Interviewer: Which surface of the target does this binder cover?

Designer: Mostly a face of beta strands, with adjoining loops, on the ATP synthase epsilon chain from Brachyspira. The binder is a helical minibinder of 66 residues. All the structures and binding outcomes here are computational estimates, and none has been measured.

Interviewer: The target sequence is: MASNTIKTKKALTCSVITKEGPVIRSMKIEHIEIPSYAGYISIYSEHCPYIVSINYGELKIYDENGQLTNLYVEGGIVEVAQNVIGVLTEKALFPNNINIEELNEKIDKINKQKAINEEEAKRNKQEIEKYKKQIEIASK

The starting binder is: SEEERKRRRREEFRAYRRRRIEYVEEGIAALIAAGLPPEAAGSLRDLFTPEILKRFYDELEEEMDF

Modelled complex:
């Protein structure tokens, strides 16, 4: 009997890649949830070709068994076509690689420095928000 | 012939890879034109290198085993 897998195009794969190399290689998934500038976006199989920019936050990858793999991601894009999702990101951290004590020290350091002007205050607030998001992800 | 089939598959994959890279280049340009913050645009330029894209699509080629 010949294989009849030719007509099934249900396998959706996801790779997460940074400048240092692949973090996740061609994982079979059910769907992915992305922190974009336009808000929270979900991509399932048979999605039309799509490209979106990554803001920062928690990337949630659900495999075909409902198992969650989550990461902190910051910057980059997600592109999808032909059931292949590529996550090209500047930073990708698994929760167990996030050092909460180090991040709290960075937050304290910024709070002690007092911003000189409004632009520096805005940048400092954004950095603290990113550190706090990483701490939230690591604490679950 | 078997050799002709292998050559045709390699050509098809190279064509697929070119189209995918063009798609990403066009998509990044569109995202920048839509008004990405300067930091986000800078990050896309740093991540958009031939070496990173080639590595990604080389992994895809390994999955397209026939």
């Amino acid at each position: 009997m010949a294989s009849n897998t030719i007509k099934t195009k249900k396998a959706l794969t996801c790779s997460v890649i940074t400048k240092e190399g692949p973090v996740i290689r061609s994982m079979k998934i059910e769907h992915i949830e992305i922190p974009s500038y336009a808000g929270y976006i979900s991509i399932y199989s048979e999605h039309c070709p799509y490209i979106v920019s990554i803001n920062y936050g928690e990337l949630k990858i659900y495999d075909e068994n409902g198992q969650l793999t989550n990461l902190y991601v910051e910057g980059g894009i997600v592109e999808v076509a032909q059931n292949v999702i590529g996550v090209l990101t500047e930073k990708a951290l698994f929760p167990n690689n996030i050092n909460i004590e180090e991040l709290n020290e960075k937050i304290d350091k910024i709070n002690k420095q007092k911003a000189i002007n409004e632009e520096e205050a805005k940048r400092n607030k954004q950095e603290i928000e990113k550190y706090k998001k990483q701490i939230e992800i690591a604490s679950k | 012939s078997e050799e002709e089939r292998k050559r045709r598959r390699r050509e098809e994959f190279r064509a697929y890879r070119r189209r995918r890279i063009e798609y990403v280049e066009e998509g990044i340009a569109a995202l920048i034109a839509a008004g990405l913050p300067p930091e986000a645009a800078g990050s896309l330029r740093d991540l958009f290198t031939p070496e990173i894209l080639k590595r990604f699509y080389d992994e895809l080629e390994e999955e397209m085993d026939f």

The binder's Tyr16, in helix 1, lies against target Gln82 and hydrogen-bonds to it. Is Y16Q expected to increase affinity?

Designer: No change is expected, so Tyr16 stays. The variant's placement is uncertain, which leaves the role of the glutamine unknown.

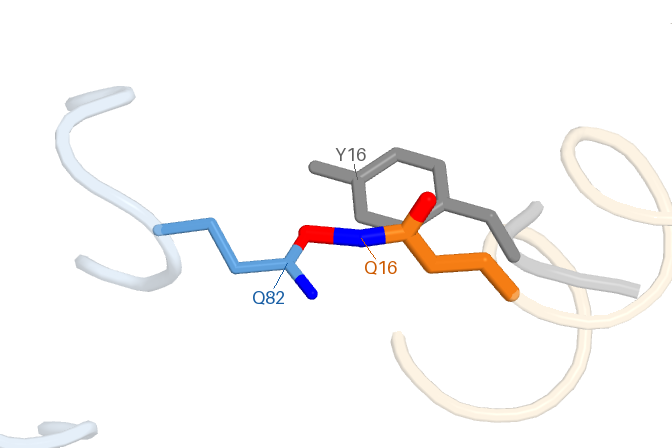
Y16Q beside target Gln82, with the old side chain gray, the new one orange and target residues blue. Only one of the repeated predictions is pictured each time, with dashes for its possible hydrogen bonds; the discussion ignores those that don't recur across predictions.

Interviewer: In the binder, Arg20 of helix 1 forms a salt bridge with target Glu79 and touches Ala81, while Ile28 of helix 2 meets target Ile77. What's the verdict on R20T+I28Y?

Designer: Unfavourable, with weaker predicted binding. No reliable arrangement emerges. Losing the charge pair or crowding in a larger ring could each be responsible.

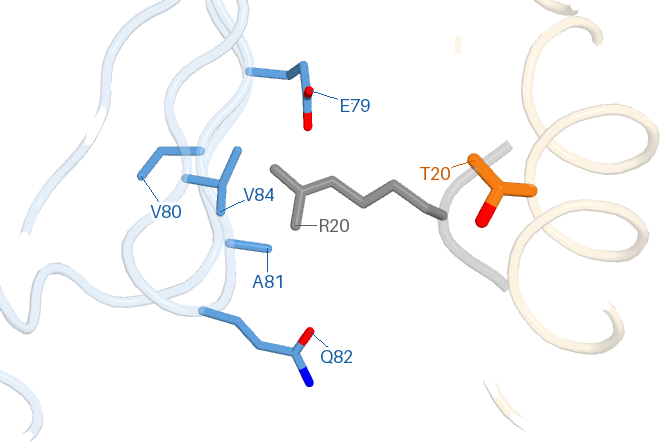
R20T overlaid on the parent's pose, near target Glu79, Ala81 and Val84.

Interviewer: The binder's loop residue Glu61 has no lasting contact with the target. How does E61D alter recognition?

Designer: Predicted recognition is unchanged, and Glu61 stays. Aspartate also remains out of contact, which probably explains the tolerance, although contacts appear elsewhere.

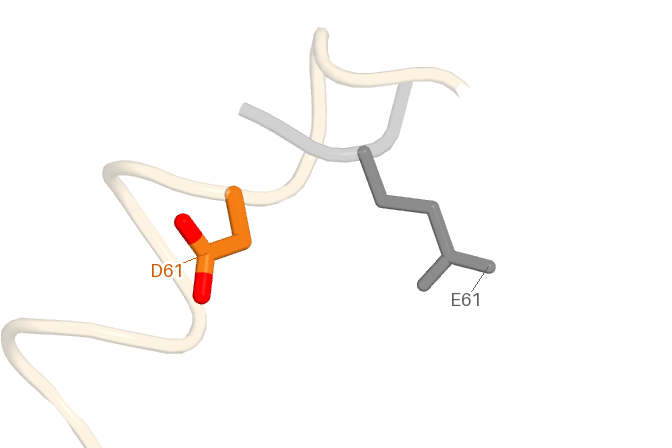
E61D, with no target residue near enough to draw.

Interviewer: Leu60, in binder helix 4, rests on target Val84. Would L60R tighten or loosen the grip?

Designer: Tighten it, by prediction, and this variant becomes the parent sequence. Arg60 lies against target Ile17 and forms a salt bridge with Glu79. Its long stem and charged tip plausibly suit a spot where a nonpolar patch adjoins an acid.

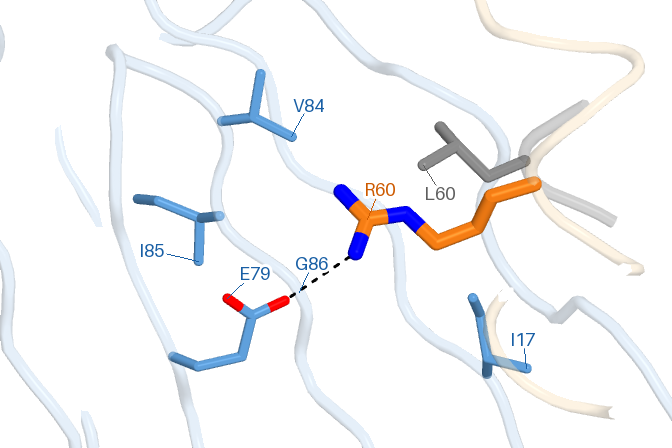
L60R with the old binder overlaid on the new pose, near target Ile17, Glu79 and Val84.

Interviewer: Pro37, in a binder loop, sits against target Tyr37. Would P37E be preferred over the parent sequence?

Designer: No, the parent is predicted to bind far better. The variant cannot be placed reliably. Proline may both brace the loop and offer the aromatic ring a nonpolar surface, jobs that a flexible, charged glutamate does poorly.

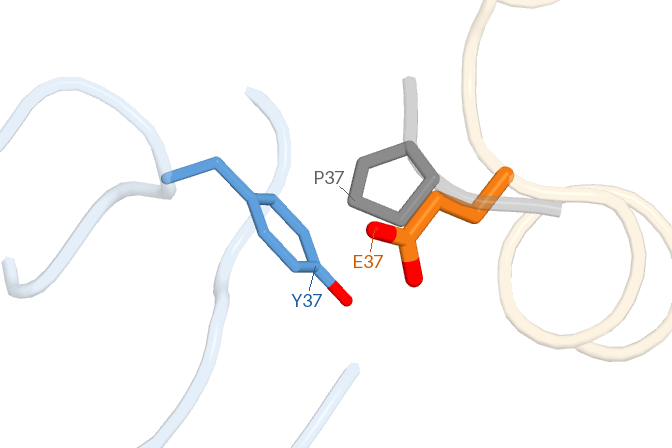
P37E beside target Tyr37.

Interviewer: Ile52, in binder helix 4, touches target Lys19. Is I52V expected to increase affinity?

Designer: No, a decrease is expected. Val52 has no steady partner, binder Arg20 loses its hydrogen bond to the backbone of target Ala81, and binder Glu63 no longer rests on target Ser26. The cost may lie partly in those distant changes.

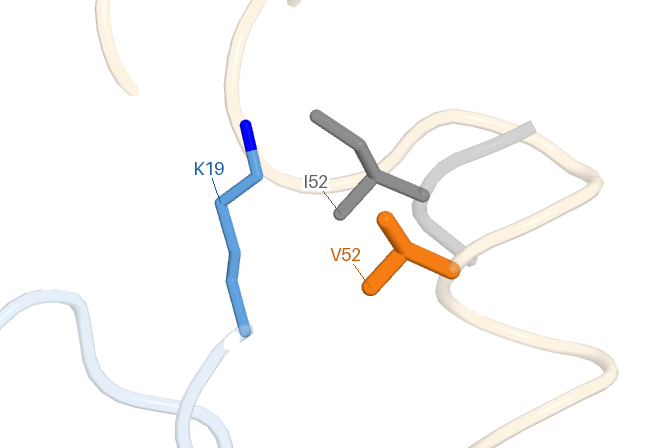
I52V beside target Lys19.

Interviewer: Leu31 in binder helix 2 contacts target Ser53, and Ala40 in helix 3 contacts target Tyr37. What's the verdict on L31F+A40M?

Designer: Very unfavourable, with much weaker predicted binding and no trustworthy pose. Both side chains grow, so crowding is plausible, but neither can be singled out.

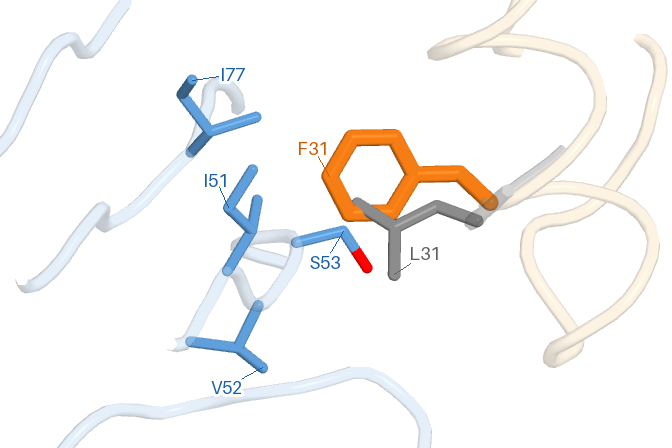
L31F among target Ile51, Val52, Ser53 and Ile77.

Interviewer: Back at the binder's Ile52, against target Lys19, how does I52T alter recognition?

Designer: Modelled recognition improves greatly, and Thr52 joins the parent sequence. It has no steady contact here, while binder Glu63 shifts its packing from target Ser26 to Val84. Similarly sized valine also gives up Lys19 yet fares worse, so the contacts don't explain this gain.

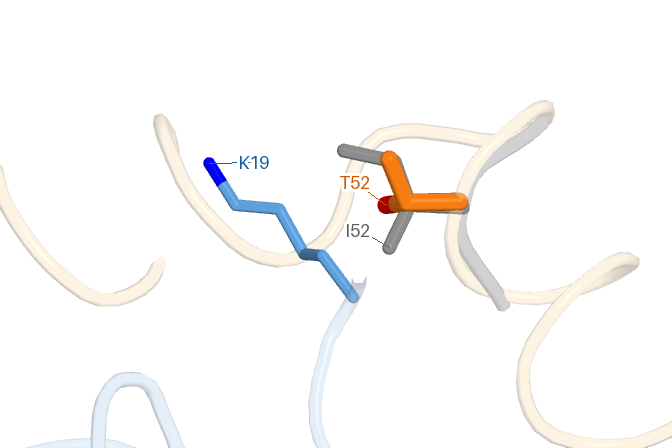
I52T beside target Lys19.

Interviewer: The binder's Ala40 lies against target Tyr37. Would A40K tighten or loosen the grip?

Designer: Loosen it considerably, the prediction says. Lys40 touches that tyrosine and even hydrogen-bonds to it, but binder Val24, Leu36 and Pro37 lose their respective contacts with target Ile77, Ser53 and Tyr37. The long side chain probably props the neighbouring loop away.

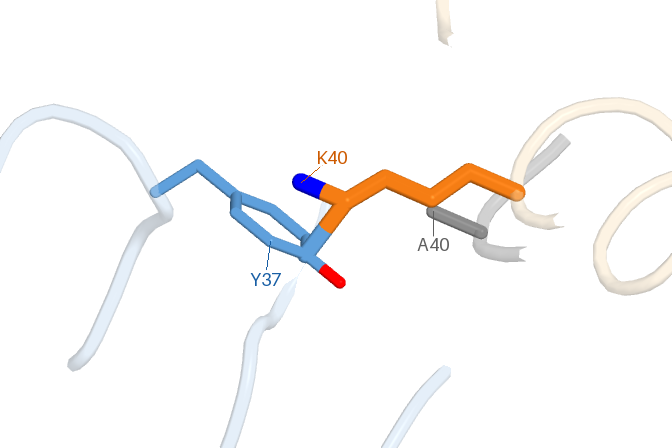
A40K beside target Tyr37.

Interviewer: A40K+R55Q pairs that mutation with one at Arg55 in binder helix 4, which hydrogen-bonds to the backbone of target Lys19. Would this variant be preferred?

Designer: No, the parent is expected to bind far better. Lys40 still meets target Tyr37, but binder Leu36 and Pro37 lose the same contacts, and binder Tyr23 leaves target Ala81. Gln55 finds no lasting partner. Given its effect alone, the lysine may be enough to explain this.

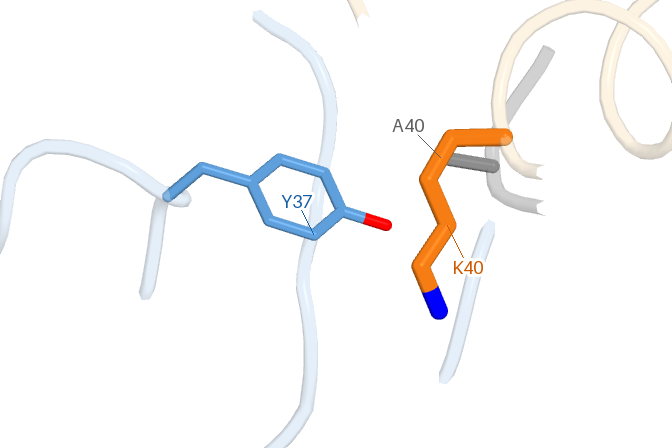
A40K in the double variant, beside target Tyr37.

Interviewer: In the binder's loops, Tyr23 touches target Pro49, Ile51 and Ala81 and hydrogen-bonds to the backbones of Tyr50 and Val80. Binder Glu63 hydrogen-bonds to target Ser15 and touches Val84. Is Y23H+E63Q expected to increase affinity?

Designer: No, it is expected to fall. His23 touches target Pro49, Tyr50 and Ile51 and hydrogen-bonds to Glu79, but lacks the backbone bonds, perhaps because it is shorter. Gln63 disengages, and binder Arg55 and Glu59 lose polar links to target Lys19 and Arg25. Either mutation could contribute.

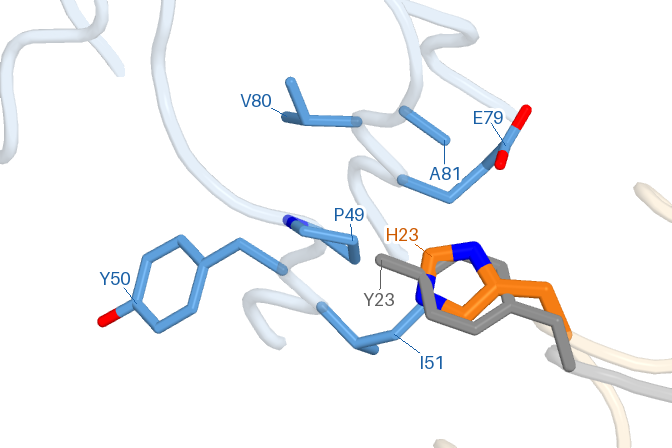
Y23H near target Pro49, Tyr50, Ile51, Glu79, Val80 and Ala81.

Interviewer: In binder helix 4, Glu59 makes a salt bridge and a backbone hydrogen bond with target Arg25, while Arg60 engages target Ile17 and Glu79. What's the verdict on E59Q+R60W?

Designer: Unfavourable, with weaker computed binding. Gln59 lies against target Ile17, Gly21 and Pro22, and Trp60 against target Val84 and Gly86. Both salt bridges go, as does binder Arg55's bond to target Lys19, and the new packing apparently fails to compensate.

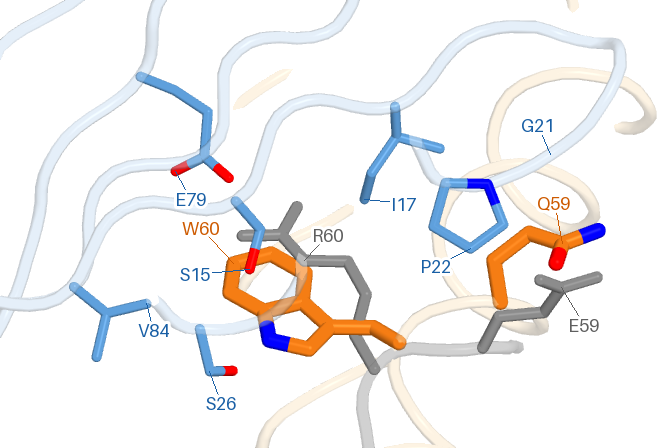
E59Q+R60W near target Ile17, Gly21, Pro22, Glu79 and Val84.

Interviewer: Leu44, in binder helix 3, covers target Gly76 and Ile77. How does L44N alter recognition?

Designer: Predicted recognition worsens. Asn44 only grazes target Glu90, and the binder shifts, gaining contacts with target Leu88 while its Arg20 leaves target Ala81 and Val84. A small polar amide is probably a poor cover for this nonpolar patch.

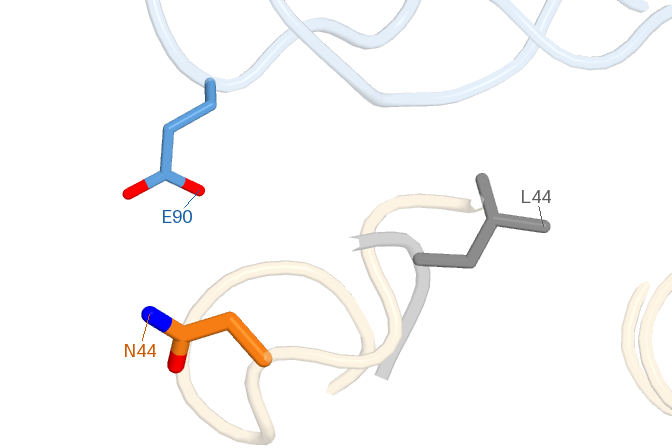
L44N with the old binder overlaid on the new pose, near target Glu90.

Interviewer: Gly27 in binder helix 2 just brushes target Ile51, and the binder's loop residue Glu62 touches target Ser26. Would G27L+E62I tighten or loosen the grip?

Designer: It is predicted to tighten it, and both mutations enter the parent sequence. Leu27 still only brushes Ile51, and Ile62 has no steady contact. The binder shifts, however, bringing its Tyr16 onto target Glu79 with a hydrogen bond and its Leu31 onto target Ile77, while its Arg20 leaves target Ala81 and Val84. The benefit may come from this reseating, and cannot be assigned to either mutation.

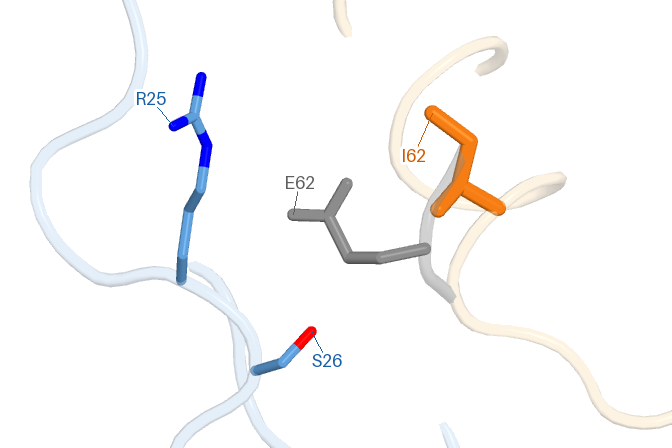
E62I near target Arg25 and Ser26.

Interviewer: Phe56, in binder helix 4, covers target Ile17, Gly86, Val87 and Leu88. Binder Arg60 now pairs with target Glu79 and hydrogen-bonds to its backbone and that of Val84. Would F56W+R60M be preferred?

Designer: No, neither it nor the parent is predicted to bind better, so the parent stays. Trp56 extends the coverage to target Ile77 and Glu79, and Met60 touches target Glu79, Val84 and Gly86. Broader packing may offset the lost polar bonds.

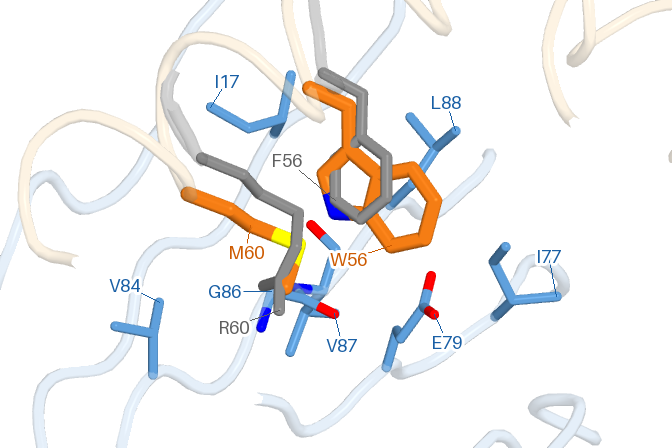
F56W+R60M near target Ile17, Ile77, Glu79, Val84, Gly86 and Leu88.

Interviewer: The binder's Glu63 now hydrogen-bonds to target Ser15 and Ser26. Is E63Q alone expected to increase affinity?

Designer: No change is expected, and it isn't kept. Gln63 retains those bonds and adds one to target Thr13, but binder Arg60 loses its salt bridge. This hints that Y23H is the costly half of the earlier pair, although the parent has since changed.

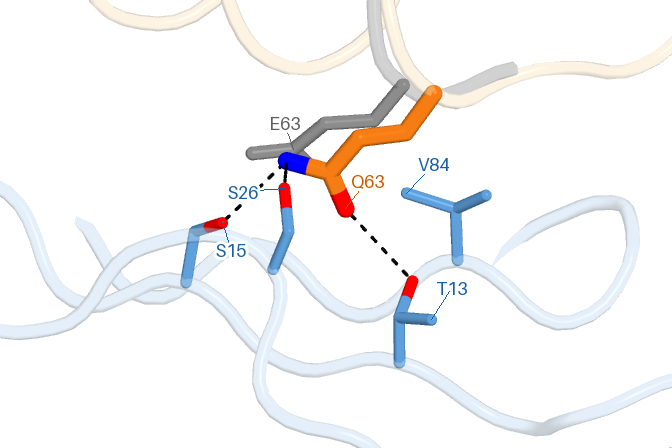
E63Q near target Thr13, Ser15, Ser26 and Val84.

Interviewer: With binder Arg60 on target Glu79 and Val84, and binder Glu63 on those serines, what's the verdict on R60T+E63Y?

Designer: Favourable: predicted binding improves, and this becomes the parent sequence. Thr60 only skims the strands, while Tyr63 rests on target Gln82 and hydrogen-bonds to it through its own backbone. Binder Leu31, Phe56 and Glu59 gain contacts with target Val52, Glu79 and Pro22 respectively, though binder Met64 leaves target Ala81 and Val84. The Arg60 salt bridge thus seems dispensable here, perhaps because packing replaces it. The two mutations' contributions can't be separated.

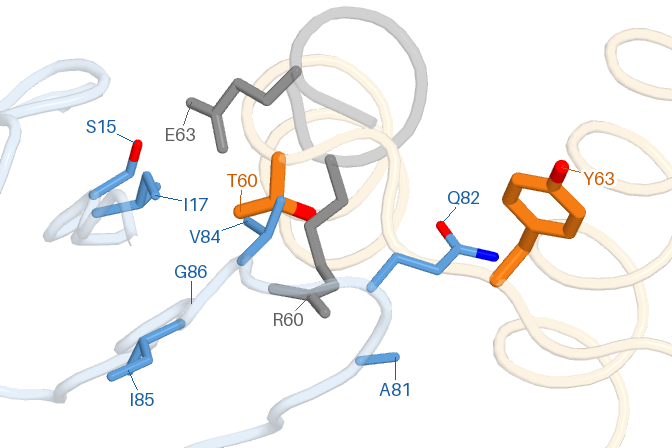
R60T+E63Y near target Ser15, Ile17, Gln82, Val84 and Gly86.

Interviewer: The binder's Leu44 still sits on target Gly76. How does L44K alter recognition?

Designer: Recognition is predicted to worsen sharply, with no dependable pose. Burying a charge there is probably costly, and together with asparagine this suggests a need for a nonpolar side chain.

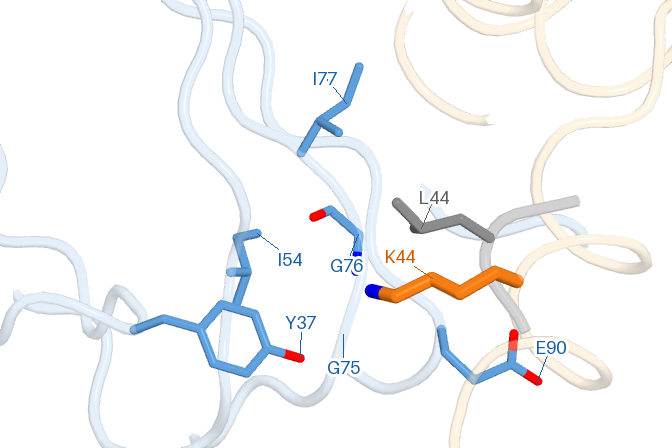
L44K near target Tyr37, Gly76, Ile77 and Glu90.

Interviewer: Leu47, in binder helix 3, lies along target Leu88, Thr89 and Glu90. Would L47F tighten or loosen the grip?

Designer: Neither, by prediction, so Leu47 stays. Phe47 meets the same residues, suggesting room for either hydrophobic side chain, although binder Arg20 loses its salt bridge with target Glu79.

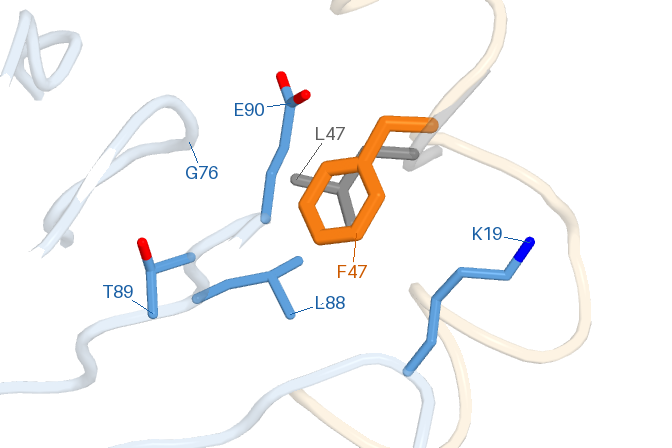
L47F near target Leu88, Thr89 and Glu90.

Interviewer: Which design comes out best overall?

Designer: The one carrying G27L+I52T+L60T+E62I+E63Y relative to the start. It is predicted to bind far better than the starting binder, with a confidently modelled interface.

Its sequence is: SEEERKRRRREEFRAYRRRRIEYVEELIAALIAAGLPPEAAGSLRDLFTPETLKRFYDETEIYMDF

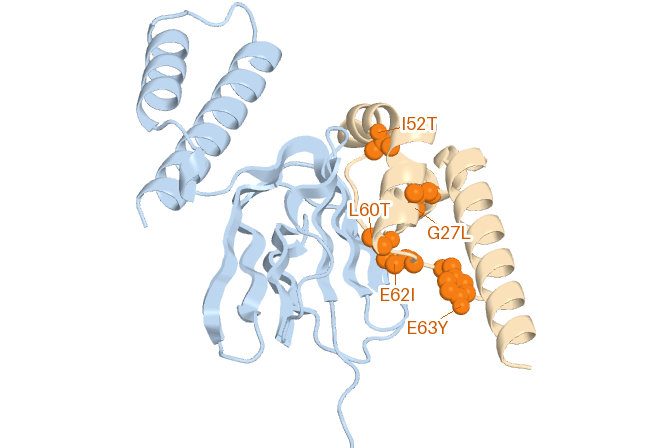
The final complex, with the target pale blue, the binder pale orange and side chains that differ from the start as orange spheres.

Interviewer: So what does this target want from a binder?

Designer: The predictions favour nonpolar cover across the strands: binder Leu31 on target Ile51, Val52 and Ile77, Leu44 on target Gly76, Leu47 and Phe48 around target Leu88, and Phe56 spanning target Ile17 to Leu88. Binder position 47 accepts an aromatic ring too. Around target Tyr37, they favour the binder's compact group of Leu36, Pro37 and Ala40.

Polar links border that cover. Binder Tyr16, Arg20 and Tyr57 engage target Glu79, Ser43 reaches target Glu90, Arg55 holds the backbone of target Lys19, and Glu59 pairs with target Arg25. On the binder, threonine is strongly favoured at 52 for unclear reasons, while Leu27 with Ile62, and Thr60 with Tyr63, are supported only as pairs.

The predictions argue against lysine at binder position 40, glutamate at 37, valine at 52, and polar or charged side chains at 44. Paired mutations also suggest caution in replacing the binder's Arg20, Tyr23 or Glu59. They favour judging any new contact by what it displaces, since an added hydrogen bond can come with a larger loss of packing nearby.